Engineer: The site on this Fur family transcriptional regulator from Oxalobacter mixes aromatic and aliphatic side chains with charged and polar ones. How does a minibinder cover the greasy parts while satisfying the rest?

The target is: MNRSSQYQTRHRKTLFSYLESLSGKHVTASDIHHHFQQLGISIGMSTIYRHLERMIDEGLVNQYLLDKTDAACFEYVGSHQEDEKTSCFHFKCESCGKLIHLHCDELGLIQDHLLKKHGLDINSLRTVLYGSCTQCMNSSHR

The starting binder is: NISSPAEYRAFMARAFVAYRASLDEARRRGRRELVRELRDVWSRIADGAGDPEDLFRELLRLGERL

Predicted structure:
């Protein structure tokens, strides 16, 4: 009881501080685990998910899902639900298969435009852009 | 199945996605008993209290009851 309660309090504070510091960037549970490792703090994946679950239920964190994805992204939305600006769009490189998290003001403008001018509300949780990343384009001729 | 840290992380990621999808829908529909069952299965997955494949199968079975 005491040990578990103390670990959860410390882990929760560290997780909360990390997510809050990202200011609208999206991270996976694996990214969170890596952050704890960089701090030299031992934490299991199950503990990370328990804290994320509570934070989602409390409205402090949003979970973003893509069709057929193996993992969710998480974003702190804390004490301020900004009026819509922070969208998590994803890019998947068709050459190397990397899934890249996009925090791009221009995509937010496009989302806003589609809503205002065309009456379309993009479901960013299910929106993936496909193409080639520049690393994969390095070896192609010009 | 789960023979490496990377496989364990992938399993947990898949299980959490399935869990939240079913949990959020069950809550929206007011299915209180199903919400409780889903949380119990997830707690057992998270605690390693049983065979991961059996628990994941049970998680999916509960989601089918929606």
């Amino acid at each position: 009881m005491n040990r578990s309660s103390q670990y959860q309090t410390r882990h929760r504070k560290t997780l909360f501080s990390y997510l809050e510091s990202l200011s609208g960037k999206h991270v996976t549970a694996s990214d969170i685990h890596h952050h704890f490792q960089q701090l030299g703090i031992s934490i299991g994946m199950s503990t990370i998910y328990r804290h994320l679950e509570r934070m989602i239920d409390e409205g402090l964190v949003n979970q973003y899902l893509l069709d057929k994805t193996d993992a969710a992204c998480f974003e702190y939305v804390g004490s301020h639900q900004e009026d819509e600006k922070t969208s998590c769009f994803h890019f998947k490189c068709e050459s190397c298969g990397k899934l890249i998290h996009l925090h791009c003001d221009e995509l937010g403008l496009i989302q806003d435009h589609l809503l205002k001018k065309h009456g379309l509300d993009i479901n960013s949780l299910r929106t993936v852009l496909y193409g080639s990343c520049t690393q994969c384009m390095n070896s192609s001729h010009r | 199945n789960i023979s490496s840290p990377a496989e364990y992380r992938a399993f947990m990621a898949r299980a959490f996605v399935a869990y939240r999808a079913s949990l959020d829908e069950a809550r929206r529909r007011g299915r209180r008993e199903l919400v409780r069952e889903l949380r119990d299965v997830w707690s057992r997955i998270a605690d390693g209290a049983g065979d991961p494949e059996d628990l994941f199968r049970e998680l999916l079975r509960l989601g089918e009851r929606l």

Analyst: It uses two helices to reach the target's helices, strands and a loop. All structures and outcomes here are computational predictions judged at the interface, with nothing measured. Each round alters the parent, the best binder so far.

Engineer: What does p.Ala13Leu do in the first helix?

Analyst: Ala13 grazes target Tyr49 and Ala71. The variant ranks far lower. Leucine lies against the target loop at Asp70 and Ala71, and contacts shift elsewhere, suggesting that its bulk disturbs the fit.

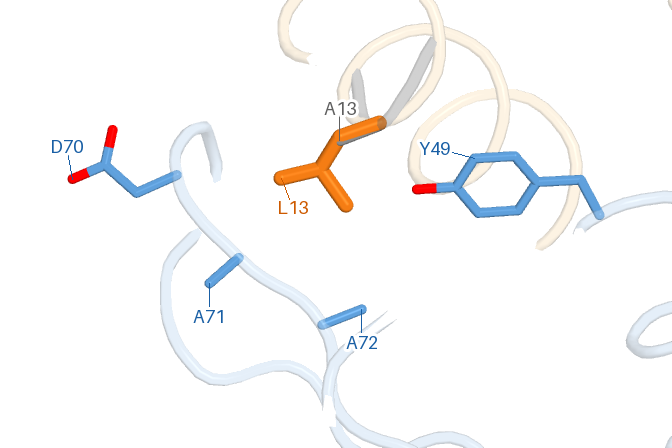
p.Ala13Leu near target Tyr49, Asp70 and Ala71, with the old side chain gray, the new orange and target residues blue. In every panel, a dashed line is a polar contact in that particular model; the discussion ignores those that don't recur across predictions.

Engineer: And p.Tyr19Pro with p.Ala46Leu?

Analyst: Tyr19 hydrogen-bonds to target Glu53, and the backbone of binder Ala46, in the second helix, to target Ser46. Predicted binding is greatly reduced, with no reliable placement. Proline could break the first helix, but the substitutions aren't separated.

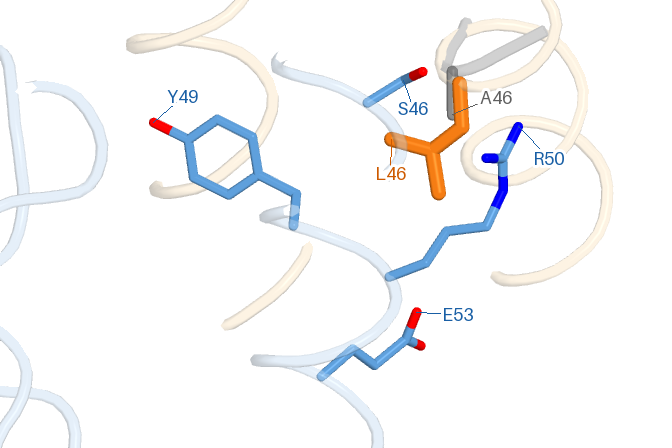
p.Ala46Leu overlaid on the parent's pose, near target Ser46 and Arg50.

Engineer: What about p.Met12Arg and p.Arg20Phe?

Analyst: In the first helix, Met12 rests on target Ser46 and Tyr49, while Arg20 pairs with target Asp57 and touches Gln63. The pair is predicted to be very harmful, leaving the complex uncertain. Putting charge in a packed spot and removing a salt bridge could each contribute.

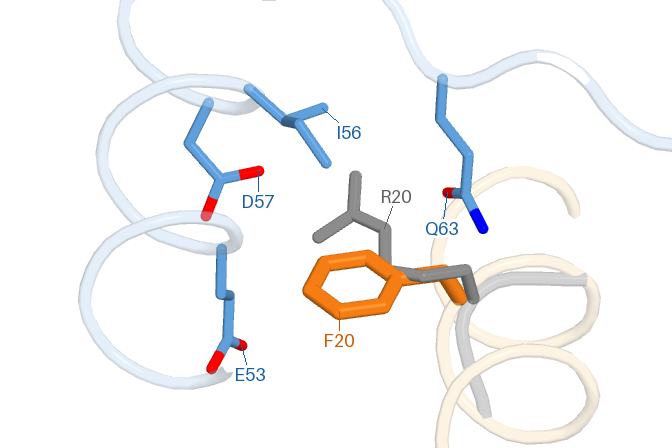
p.Arg20Phe overlaid on the parent's pose, near target Asp57 and Gln63.

Engineer: How does p.Asp47Ser fare?

Analyst: Asp47, in the second helix, forms a salt bridge with target Arg50. The variant is predicted to bind worse. Serine keeps no consistent contact, probably because it is short and uncharged.

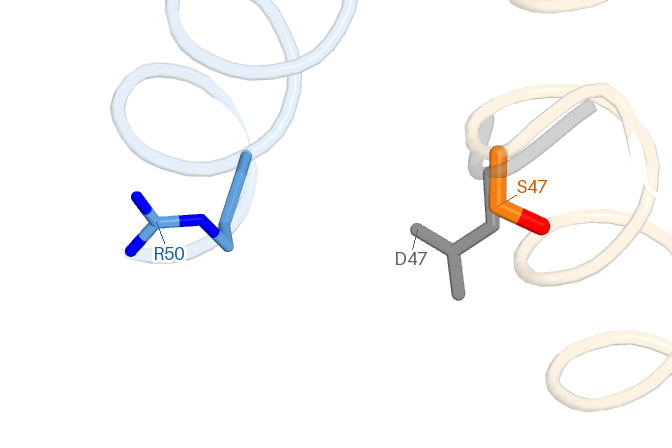
p.Asp47Ser beside target Arg50.

Engineer: Along that helix, what of p.Arg39Asn with p.Trp42Asn?

Analyst: Arg39 skims target Asp57, and Trp42 lies against target Tyr49. This ranks much lower, and no dependable pose emerges. Losing the aromatic cover is a plausible cause, though neither substitution is isolated.

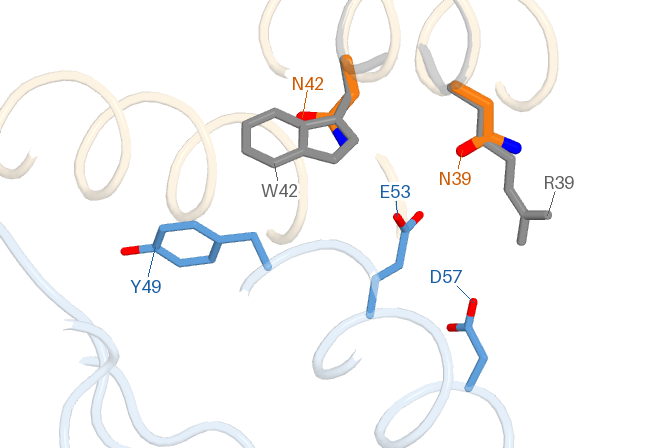
p.Trp42Asn and p.Arg39Asn overlaid on the parent's pose, near target Tyr49 and Asp57.

Engineer: Then p.Arg9Glu with p.Arg39Lys?

Analyst: Arg9, early in the first helix, leans on target Met45, and Arg39 has its faint contact with target Asp57. Predicted binding is improved, making this the parent. Glu9 keeps Met45 and hydrogen-bonds to target Ser30, while Lys39 has no regular partner. The new bond may help, but the credit belongs to the pair.

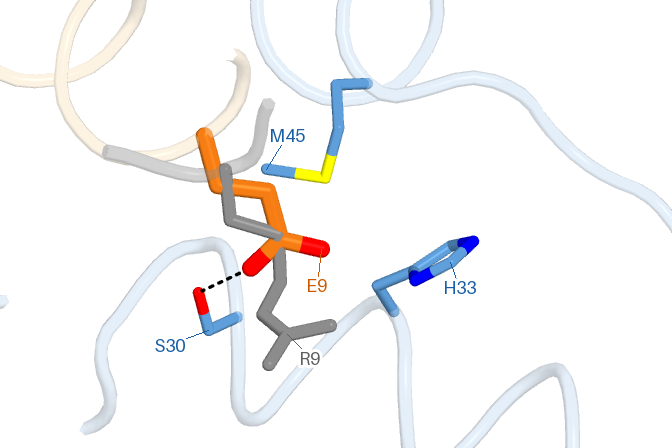
p.Arg9Glu near target Ser30, His33 and Met45.

Engineer: What happens with p.Tyr8His and p.Phe16Ile?

Analyst: Tyr8 touches target Met45, and Phe16 nestles among target Tyr49, Glu53, Ile56, Gln63 and Phe74. The result ranks far below the parent. His8 hydrogen-bonds to target Ser46, but Ile16 loses Ile56 and Gln63, and binder Tyr19 loses its bond to Glu53. Isoleucine may underfill this pocket.

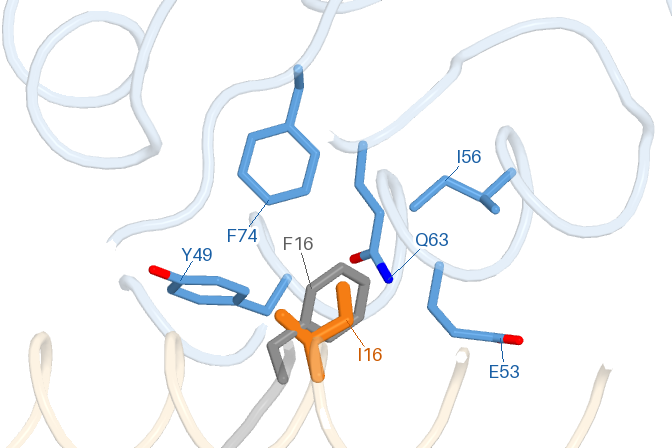
p.Phe16Ile among target Tyr49, Ile56, Gln63 and Phe74.

Engineer: And p.Glu9Ser with p.Val17Ala?

Analyst: Glu9 engages target Ser30 and Met45, while Val17 sits against target Leu65 and Ala72. Together they are predicted to be harmful. Ser9 only brushes its old partners, and Ala17 scarcely reaches target Gln63 and Leu65, so lost reach at either position could explain it.

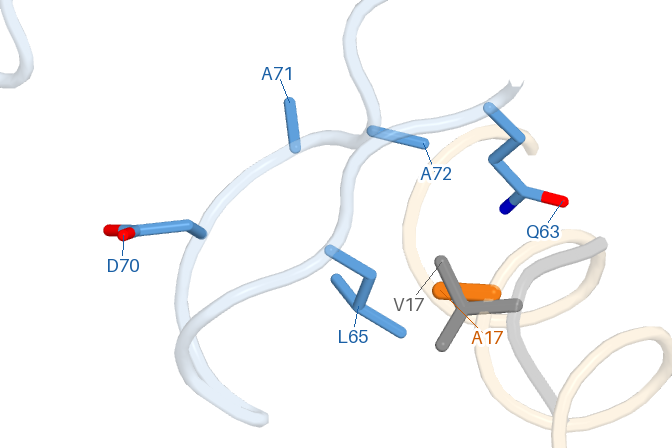
p.Val17Ala near target Gln63, Leu65 and Ala72.

Engineer: Suppose p.Glu9Trp accompanies p.Phe16Ile?

Analyst: Glu9 bonds to target Ser30, and Phe16 occupies the pocket by target Tyr49 and Phe74. This is predicted to bind far worse, without a trustworthy pose. Ile16 recurs in a large loss, which makes it suspect, though it never appears alone.

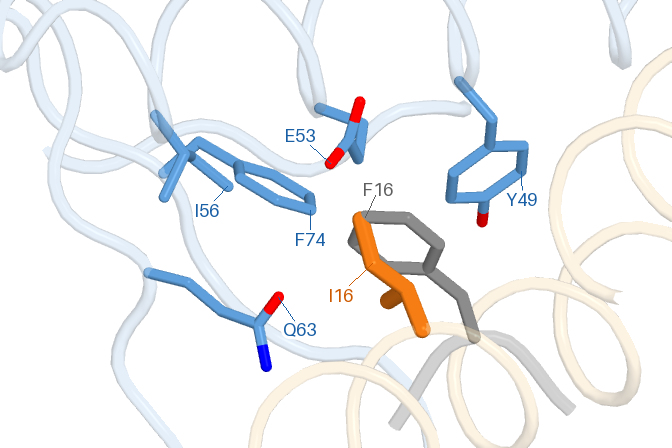
p.Phe16Ile among target Tyr49, Glu53, Ile56 and Phe74.

Engineer: What does p.Leu23Val do?

Analyst: Leu23, in the first helix, just grazes target Glu53. Predicted binding is essentially unchanged, so the parent stays. Valine has no lasting contact, and binder Lys39 gains salt bridges to target Glu53 and Asp57 without evident benefit. Position 23 looks peripheral.

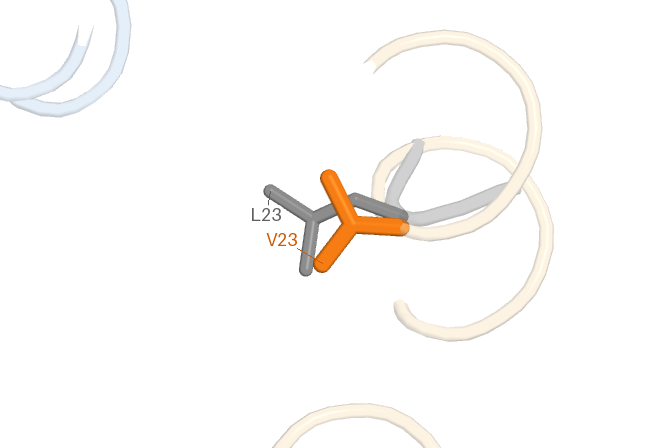
p.Leu23Val with the old binder overlaid on the new pose, and no target residue near enough to draw.

Engineer: What about p.Phe16Trp?

Analyst: Phe16 contacts target Tyr49, Glu53, Ile56, Gln63 and Phe74. The substitution is predicted to be helpful and is carried forward. Tryptophan keeps the packing and hydrogen-bonds to Gln63, as binder Asp24 now does too, although binder Arg20 loses its bridge to target Asp57. A broad ring bearing an NH seems suited to a greasy pocket with a polar rim.

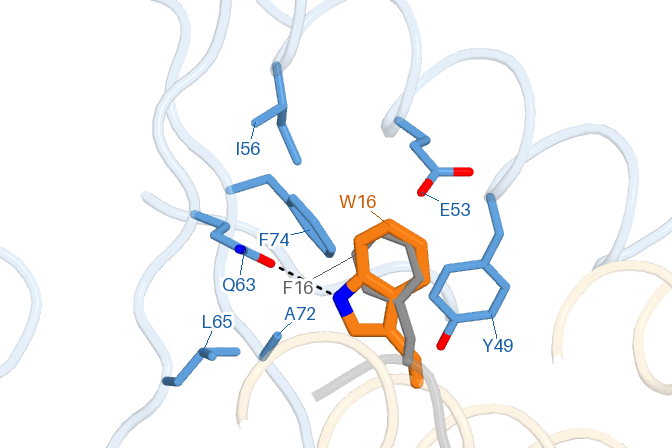
p.Phe16Trp among target Tyr49, Ile56, Gln63 and Phe74.

Engineer: And p.Val17Ile with p.Ala46Leu?

Analyst: Val17 now rests on target Ala71 and Ala72, and the backbone of binder Ala46 bonds to target Ser46. The variant ranks higher and becomes the parent. Ile17 meets target Asp70 and Ala71, while Leu46 lies against target Ser46 and Arg50. Added nonpolar surface at either spot may help. In hindsight, proline looks the likelier culprit in round two.

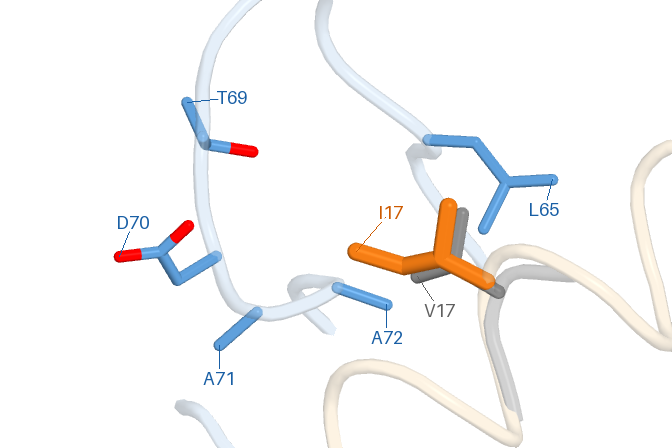
p.Val17Ile beside target Asp70, Ala71 and Ala72.

Engineer: How do p.Glu9Arg and p.Tyr19Leu fare?

Analyst: Glu9 now hydrogen-bonds to target Ser30 and His33, and Tyr19 to target Glu53. Predicted binding is sharply reduced, and the binder's placement is unresolved. The starting design accommodates Arg9, so I suspect the loss of tyrosine and its hydroxyl.

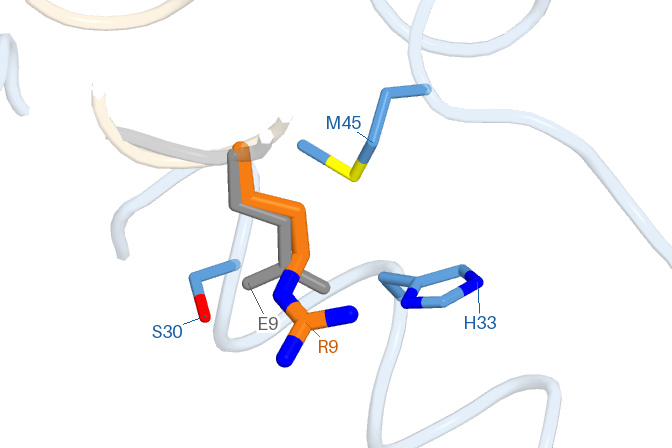
p.Glu9Arg overlaid on the parent's pose, near target Ser30, His33 and Met45.

Engineer: What of p.Ala13Tyr with p.Asp24His?

Analyst: Ala13 sits against target Ala71, and Asp24 bonds to target Gln63. They are predicted to be very harmful. Tyr13 hydrogen-bonds to the target backbone from Asp70 to Ala72, but binder Ile17 loses Ala71, and His24 gives up Gln63 and only skims target Asn123. As with leucine, bulk at 13 may crowd the loop despite the added bonds.

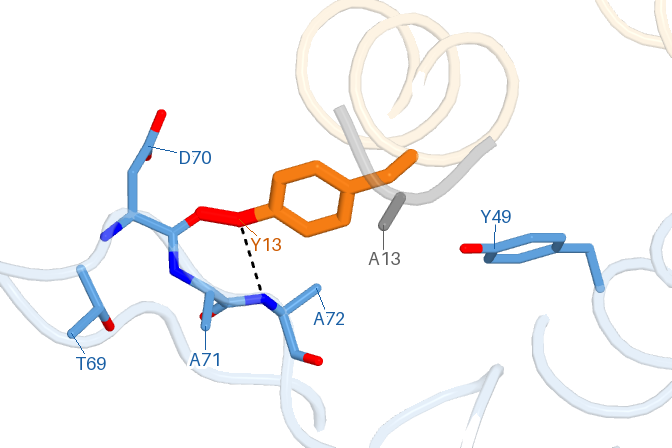
p.Ala13Tyr beside target Asp70, Ala71 and Ala72.

Engineer: And p.Asp24Thr alone?

Analyst: Asp24, late in the first helix, has that hydrogen bond to target Gln63. The change is predicted to be harmless but no gain, so it isn't kept. Threonine hardly reaches Gln63, suggesting the bond is dispensable.

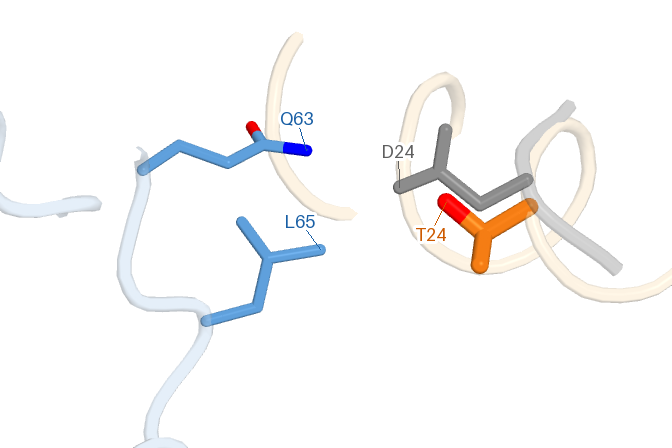
p.Asp24Thr near target Gln63 and Leu65.

Engineer: What about p.Glu9Lys with p.Ala21Gln?

Analyst: Glu9 engages target Ser30, His33 and Met45, and Ala21 brushes target Leu65. The variant ranks about level, and the parent stands. Lys9 bonds to His33 and retains Met45, while Gln21 settles against Leu65. Reach may matter more than charge at 9, unless Gln21 offsets a loss.

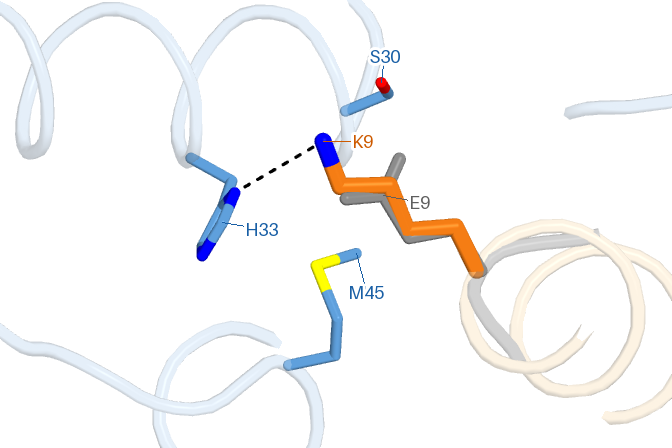
p.Glu9Lys near target Ser30, His33 and Met45.

Engineer: What does p.Trp16Gln do?

Analyst: Trp16 lies against target Tyr49, Glu53, Ile56 and Phe74 and bonds to Gln63. The variant is predicted to bind much worse. Glutamine keeps only Tyr49 and Phe74, and binder Ile17 loses the target loop. A slimmer, polar side chain apparently cannot replace the ring.

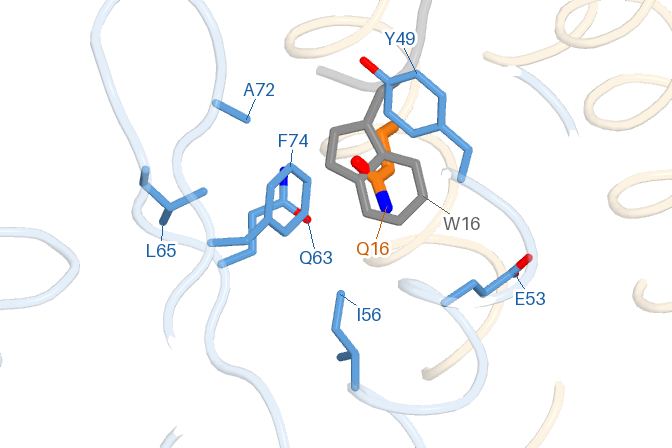
p.Trp16Gln among target Tyr49, Ile56, Gln63 and Phe74.

Engineer: And p.Trp16Asp with p.Asp24Thr?

Analyst: Trp16 fills that pocket, and both it and Asp24 bond to target Gln63. This ranks far lower. Asp16 still bonds to Gln63 but otherwise rests only on target Tyr49, and Thr24 has no stable contact. Since Thr24 alone is neutral, the loss points to position 16, where a hydrogen bond seems insufficient without packing.

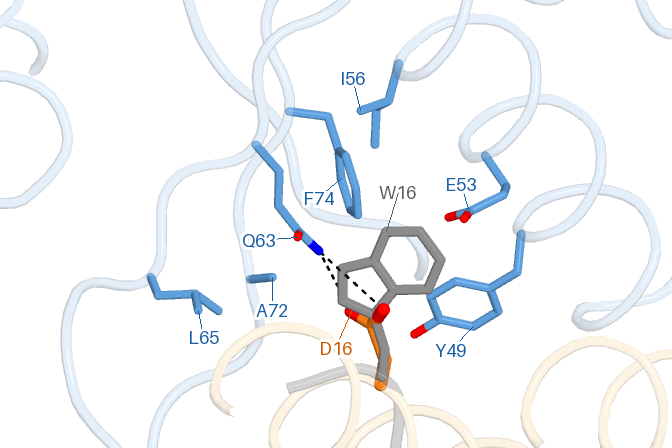
p.Trp16Asp among target Tyr49, Glu53, Gln63 and Phe74.

Engineer: How does p.Arg27Lys fare?

Analyst: Arg27, in the first helix, forms a salt bridge with target Asp57. Predicted binding is about unchanged, and the parent is retained. Lysine doesn't hold the bridge, so that pairing probably contributes little.

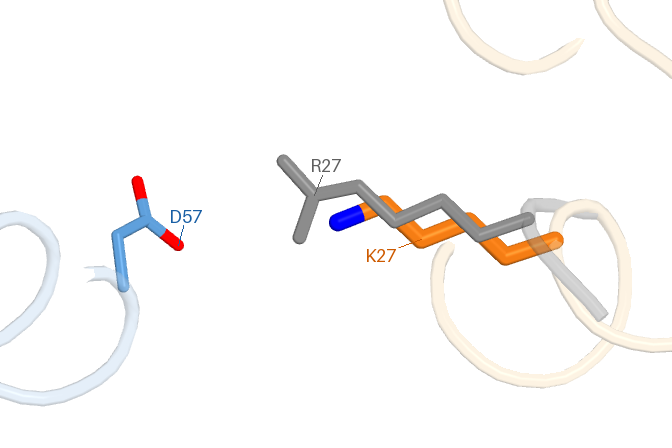
p.Arg27Lys near target Asp57.

Engineer: Which design is best overall?

Analyst: The one carrying p.Arg9Glu, p.Phe16Trp, p.Val17Ile, p.Arg39Lys and p.Ala46Leu. It ranks far above the start, with a confidently predicted interface.

Its sequence is: NISSPAEYEAFMARAWIAYRASLDEARRRGRRELVRELKDVWSRILDGAGDPEDLFRELLRLGERL

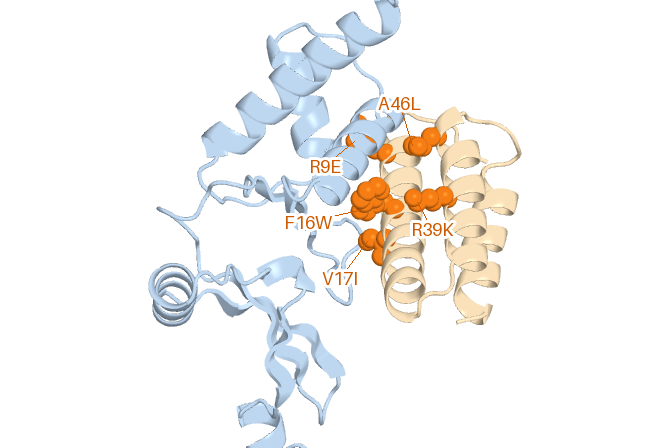
The final complex, with the target pale blue, the binder pale orange and side chains that differ from the start as orange spheres.

Engineer: So what does this target want from a binder?

Analyst: The predictions favor a large aromatic at binder position 16, with tryptophan best among those tried, filling the pocket of target Tyr49, Ile56 and Phe74 and bonding to Gln63. They also favor a small residue at 13 beside the target loop, and an acid at 47 facing target Arg50.

On evidence from paired substitutions, they favor Ile17 against the loop, Leu46 against target Ser46 and Arg50, and a long polar side chain at 9 reaching target Ser30 or His33. Tyr19 by target Glu53, and Met12 and Trp42 on target Tyr49, look worth keeping, with the same caveat.

Binder positions 23, 24 and 27 tolerate the modest changes tried singly. The predictions argue against bulk at 13, smaller or non-aromatic side chains at 16, losing the charge at 47 and, less certainly, proline within the first helix.